# Fitting a nanobody to an HPr family protein

The target was an HPr family phosphocarrier protein from Neobacillus. The site was a largely hydrophobic patch of helices and loops, with basic residues nearby.

Target sequence: MMQQTVELNNMDVLGLKPITQLVQEASRFHSEISLTHKGRKVNLKSLLGVTTLMLGNKQKVTIETSGQDEKEALEHLLKKLESFS

Starting nanobody: QVQLVETGGGLVQPGGSLRLSCTASGFTSGIYISNWVRQAPGKGLEWLSGILSIDDRTSYADSVKGRFTISRDNAKNTLYLQMNSLQPDDTAVYFCARIDLYEDGGITTFMKYWGQGTQVTVSS

A model of the two together, with the target as the first chain:
């Protein structure tokens, strides 16, 4: 299992395209992937789950990946988050 | 017919408070997020706060955290925004908007329903 906490600077509830893209990218990996915000953990492959977090800029989230491709998944998702600038 | 109607805007002095209301009608039951969004003169839309229908969990933008409180009264189908410590840069048109996560045709993940907006002006 690998994890990383990051601060969101390019995502909010109005901009659901970044959330949709993040979920799509997460779904490409075999690993289990979760997103945690304020103690609530959701499946990052679930668009419904992620949307219920009501994520906004300046909020901190933790991405966890667990599986055979866990390193590649985490690195890719962190790069995707940076690209939303 | 689905409708969101904001009320409670007006002129207020710096440091003052206002409570906005948004009455919803024509919606079916379901899982949804009710939101407050504002648009300052010459600026884009800014999301302020949301509340989730199933457990009333709330989220706030940093710009309003600690000053604004979102709440709702399910019996009256009314969403509220209590705004305290208002400053001139809070001057904007305030909208309520709703994301229906489940409705008869499937799942949506965007602000599908919007009110007409109510003007809030913070000035001496």

Residues were numbered sequentially along each chain, without an antibody scheme. All structures and outcomes were computed from a structural model, and remained plausible but untested predictions.

At the start, the binder's CDR3 lay against target V13, L14, L48 and T51. CDR1 met target T51 and M54, CDR2 reached target R40, T52 and M54, and the framework also covered target V13 and L14. Each trial was made from, and compared with, the best design so far, called the parent. All mutations were in the binder.

## 1. T58W

T58, in CDR2, only grazed target M54. With tryptophan there, the design was a poorer predicted binder. It had no reliable pose, so contacts could not explain the result, though the bulky ring may have been hard to accommodate.

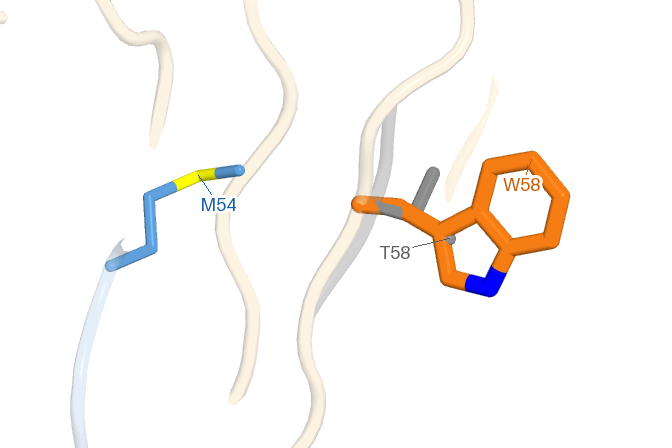
T58W on the parent's pose near target M54, with the old side chain gray, the new one orange and target residues blue. The close-ups each come from a single predicted structure, whose polar contacts are dashed; the text follows the consensus of the predictions, so the two can differ.

## 2. T58Q/L101N

Here T58, at the fringe of target M54, became glutamine, while CDR3's L101, which rested on target L48 and T51, became asparagine. The modelled interface deteriorated, leaving no dependable pose. A polar amide probably suited that helical surface less than leucine did, but neither mutation was tested alone.

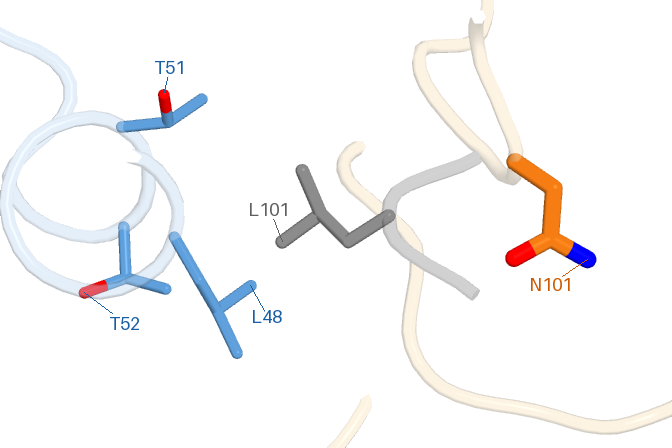
L101N on the parent's pose, with target L48, T51 and T52.

## 3. Y102M

Methionine replaced CDR3's Y102, which lay against target L48. The result was a poorer predicted binder that could not be placed with confidence. Perhaps a flexible chain covered the leucine, or supported the loop, less well than a flat ring.

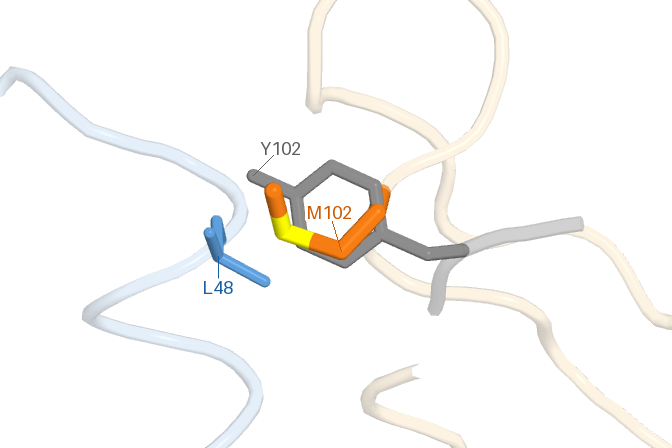
Y102M beside target L48.

## 4. D55G/R57S

Both mutations fell in CDR2. D55 barely reached target R40, whereas R57 lay against it, despite their shared positive charge, and hydrogen-bonded to the backbone of target T52. The modelled interface deteriorated, and no clear pose emerged. Serine may have been too short to replace arginine, or glycine may have loosened the loop.

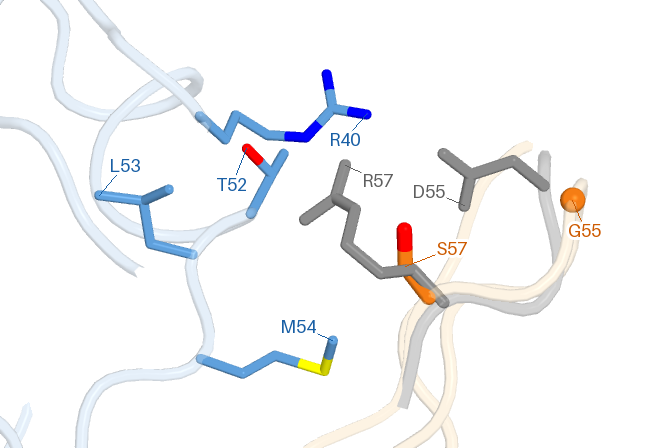
D55G/R57S on the parent's pose, with target R40, T52, L53 and M54.

## 5. R57N

This trial changed R57 alone, putting a neutral amide in place of the side chain that met target R40 and T52. It gave a poorer predicted binder with an uncertain pose. Any relief from charge repulsion apparently failed to make up for arginine's lost reach.

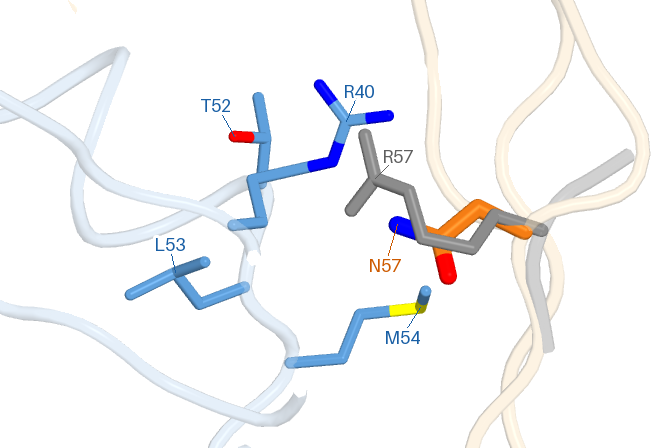
R57N on the parent's pose, near target R40, T52, L53 and M54.

## 6. R57K

Lysine kept the charge and much of the length with which R57 approached target R40 and T52. The modelled interface deteriorated, and the binder found no convincing placement. Positive charge thus seemed insufficient, suggesting a role for arginine's flat, hydrogen-bonding guanidinium group.

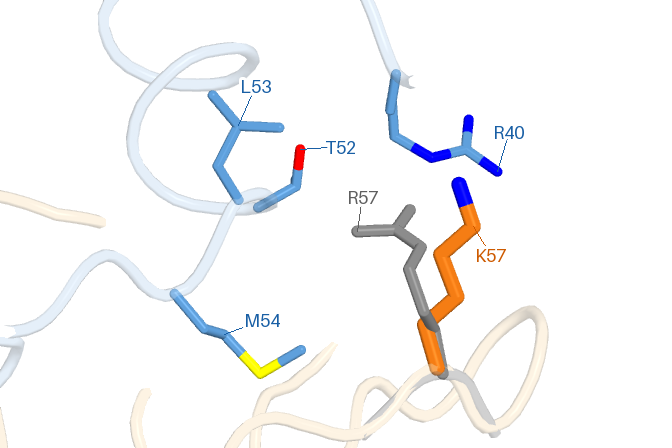
R57K on the parent's pose, near target R40, T52, L53 and M54.

## 7. I99L/F110A

In CDR3, I99 lightly brushed target V13 and L16, and F110 only skimmed target L16. Changing them to leucine and alanine produced a better predicted binder, which became the parent.

L99 now sat against target L16, A110 still hardly touched it, and framework W47 gained contact with target D12. Leucine's different branching may have fitted better, or removing the ring may have made room. The trial could not separate the two.

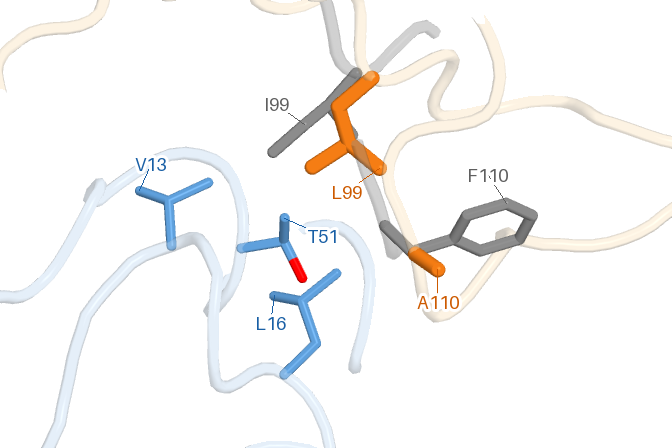
I99L/F110A with target V13, L16 and T51.

## 8. I107T

CDR3's I107, which leaned on target L47, became the smaller, more polar threonine. The modelled interface improved, and the mutation was carried forward.

T107 had no consistent target contact, but binder I31, L99 and A110 gained packing against target L48, T51 and L16, respectively. Meanwhile, binder V37 lost target L14, W47 lost target D12, and S59 lost its hydrogen bond to the backbone of target M54. The benefit was probably indirect, with the binder settling toward the helices.

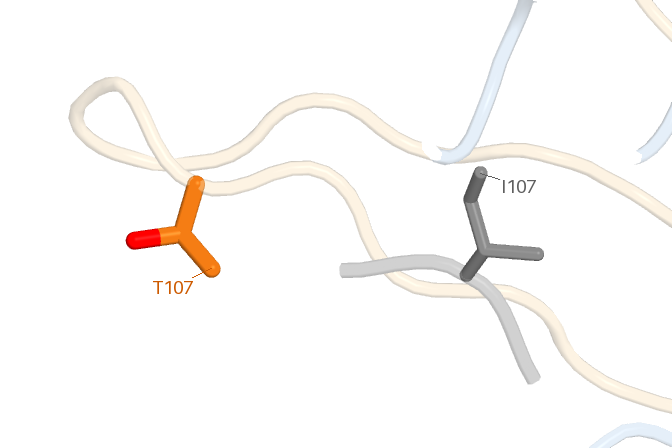
I107T, with the previous binder laid onto the new pose.

## 9. L101P/A110S

Proline replaced L101, which covered target L48 and T51, and serine replaced A110, which touched target L16. The variant was a far poorer predicted binder, without a trustworthy pose. Proline could have distorted CDR3, and serine brought a hydroxyl to a nonpolar contact; either or both might have been responsible.

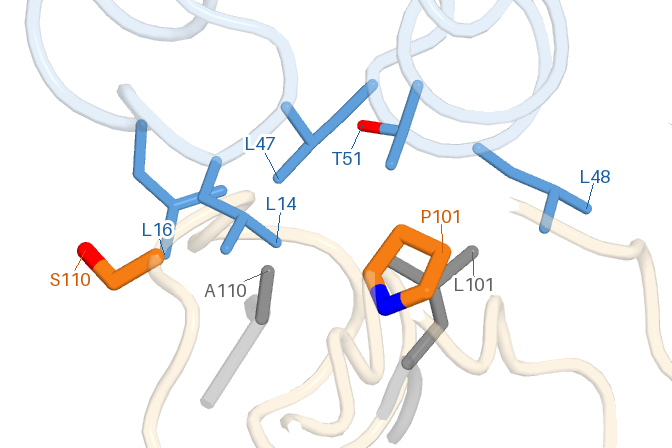
L101P/A110S on the parent's pose, with target L14, L16, L47, L48 and T51.

## 10. R57Y/L99D

In this parent, R57 contacted target R40 and M54 and bonded to the backbone of target T52, while L99 spanned target L16 and T51. With tyrosine and aspartate in their places, the modelled interface deteriorated sharply. No reliable pose remained. Burying a charge was a plausible cost, as was losing arginine's hydrogen bond, but their shares were unknown.

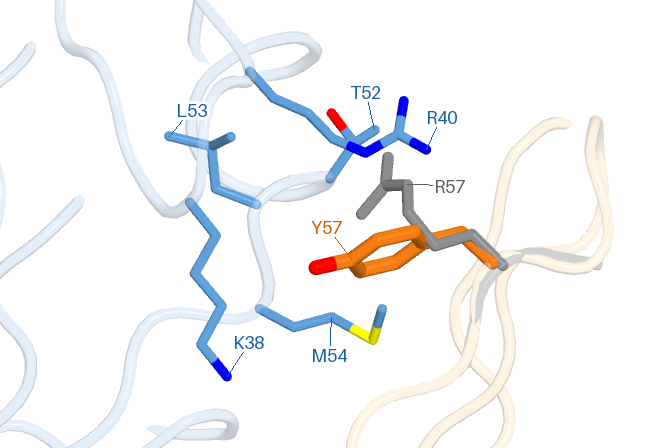
R57Y on the parent's pose, with target K38, R40, T52, L53 and M54.

## 11. R57D

Aspartate reversed the charge of R57, which sat beside target R40 and bonded to the backbone of target T52. This made a much poorer predicted binder, with no settled pose. Although opposite charges attract, aspartate was probably too short to fill arginine's place, and its carboxylate could not donate a hydrogen bond.

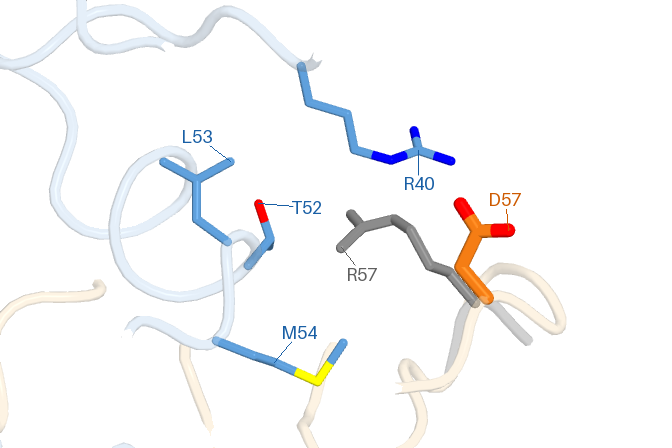
R57D on the parent's pose, near target R40, T52, L53 and M54.

## 12. L99Q

L99, nestled against target L16 and T51, was exchanged for glutamine, similar in size but polar. The modelled interface deteriorated greatly, and new contacts could not be assigned. This single mutation suggested that the position needed a hydrophobic side chain, since a buried amide gives up water and requires other bonding partners.

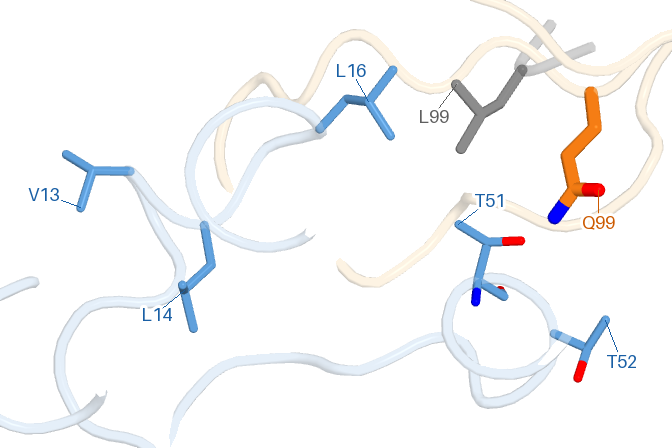
L99Q with target V13, L14, L16, T51 and T52.

## 13. I31F

In CDR1, I31 touched target L48. Enlarging it to phenylalanine gave a far poorer predicted binder. The ring reached both L48 and T52 on the target, but binder R57 lost its hydrogen bond to that threonine's backbone, and L99 lost contact with target T51. The added bulk seemed to gain a local contact by displacing more useful ones.

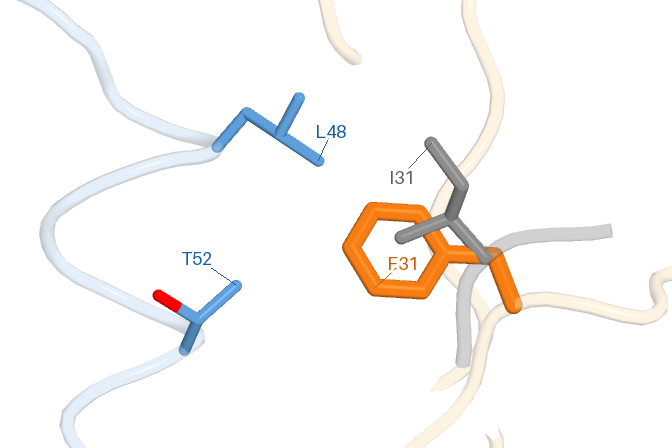
I31F beside target L48 and T52.

## 14. I51T

The binder's I51, in CDR2, made only glancing contact with target M54. When it became threonine, the modelled interface deteriorated. The new residue was just as marginal to target M54, so the contacts offered no explanation. Isoleucine may have helped support the nanobody's own fold.

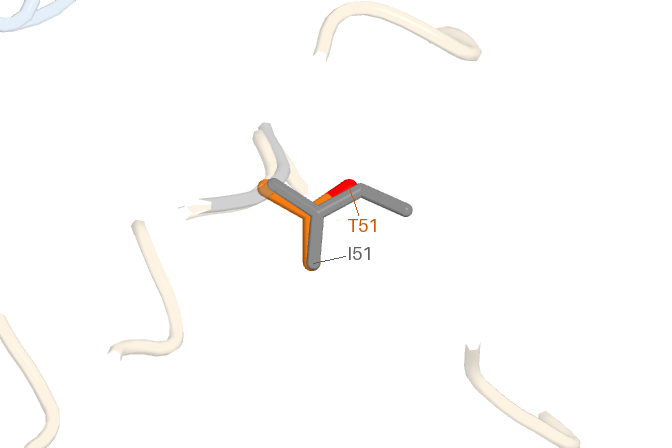
I51T in the binder, with no target residue near enough to draw.

## 15. L52N

Next along CDR2, binder L52 rested against target T52. Asparagine there yielded a poorer predicted binder. It formed a hydrogen bond to the backbone of target T52, while R57 lost its own bond to that backbone. Trading one bond for another apparently did not repay the loss of leucine's packing.

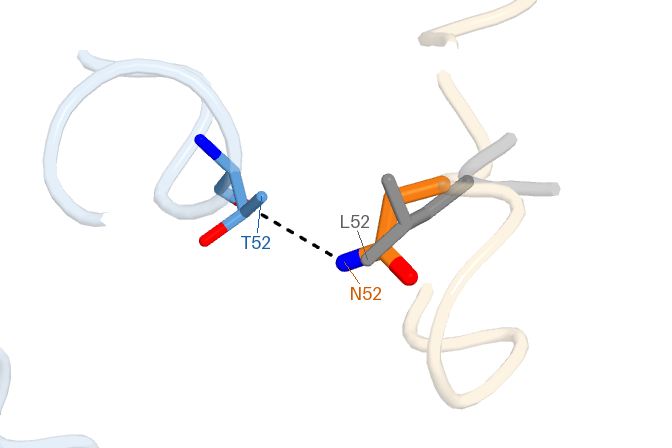
Binder L52N beside target T52.

## 16. L52S

The same leucine, lying on target T52, was shortened to serine. The modelled interface deteriorated severely, and the binder could not be confidently positioned. Both polar replacements pointed to a need for nonpolar bulk here, with the smaller one faring worse.

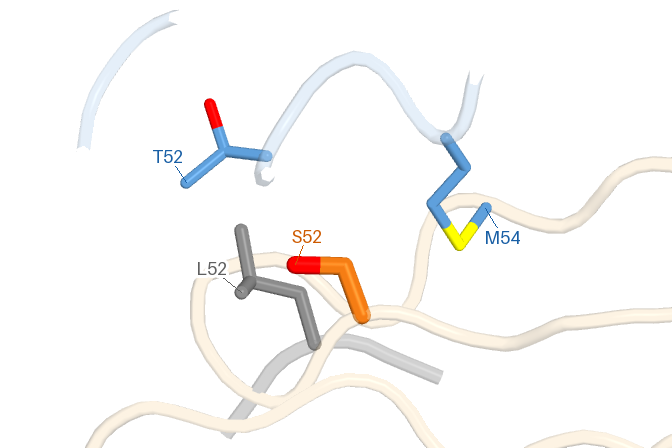
Binder L52S with target T52 and M54.

## 17. K112I

K112, in CDR3, lay against target L14 and hydrogen-bonded to its backbone. With isoleucine instead, the design was a better predicted binder and became the parent.

The hydrogen bond disappeared, but I112 contacted both L14 and L16 on the target, and framework V37, L45 and W114 all gained contact with target V13. Replacing a charge with a branched hydrocarbon probably let this hydrophobic stretch sit more snugly against the binder.

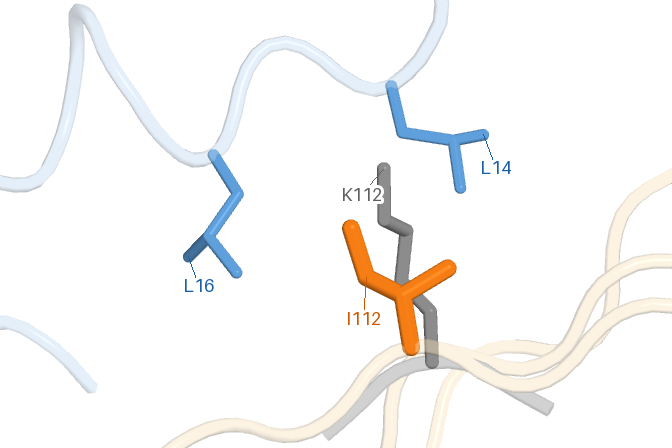
K112I with target L14 and L16.

## 18. G50Y

G50, in CDR2, scarcely touched target M54. Introducing tyrosine made the design a much poorer predicted binder, with no credible pose. There was probably too little room for a ring where the parent had no side chain at all.

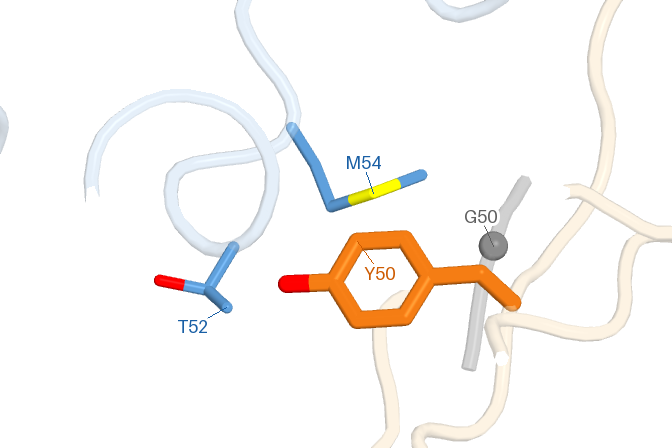
G50Y with target T52 and M54.

## 19. T58F

Phenylalanine replaced T58, still at the edge of target M54. The modelled interface deteriorated. The ring also only grazed that methionine, so contacts did not account for the change. As with the earlier replacements here, losing threonine's branched shape may have disturbed the local backbone.

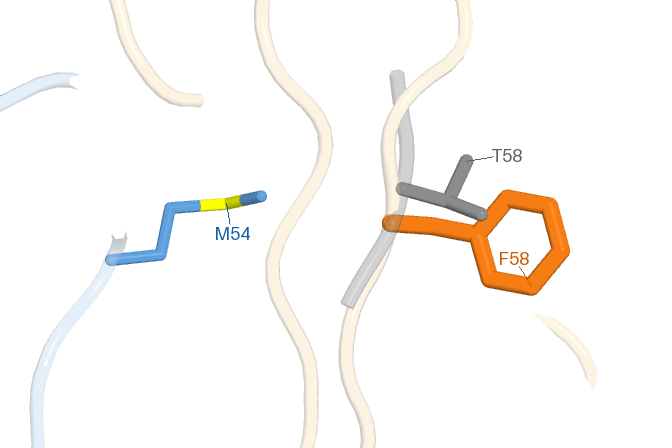
T58F near target M54.

## The resulting design and the target's preferences

The best design came from trial 17 and carried I99L/I107T/F110A/K112I. It was a far better predicted binder than the start, although confidence in its modelled interface was only moderate.

Final nanobody: QVQLVETGGGLVQPGGSLRLSCTASGFTSGIYISNWVRQAPGKGLEWLSGILSIDDRTSYADSVKGRFTISRDNAKNTLYLQMNSLQPDDTAVYFCARLDLYEDGGTTTAMIYWGQGTQVTVSS

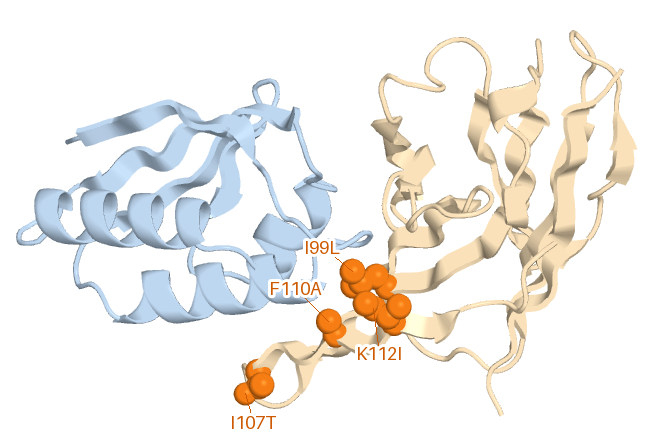
The final complex, with the target pale blue, the binder pale orange and side chains differing from the start as orange spheres.

The predictions favored medium-sized aliphatic side chains over the target's hydrophobic patch. In CDR3, L99 covered target L16 and T51, L101 covered target L48 and T51, and I112 covered target L14 and L16. Binder I31, I33 and L52 extended this surface across target L48, T51, T52 and M54, while framework V37, L45 and W114 gathered around target V13. A smaller residue suited binder position 107, and alanine was favored at 110 in combination with L99.

At binder position 57, the predictions preferred arginine to every alternative tried, despite nearby target R40, probably because it reached the backbone of target T52. They also favored keeping binder I51, T58 and Y102. They disfavored polar side chains at binder positions 52 and 99, possibly also at 101, and aromatic bulk at 31, 50 and 58. Overall, they favored close nonpolar packing that left the arginine's hydrogen bond intact.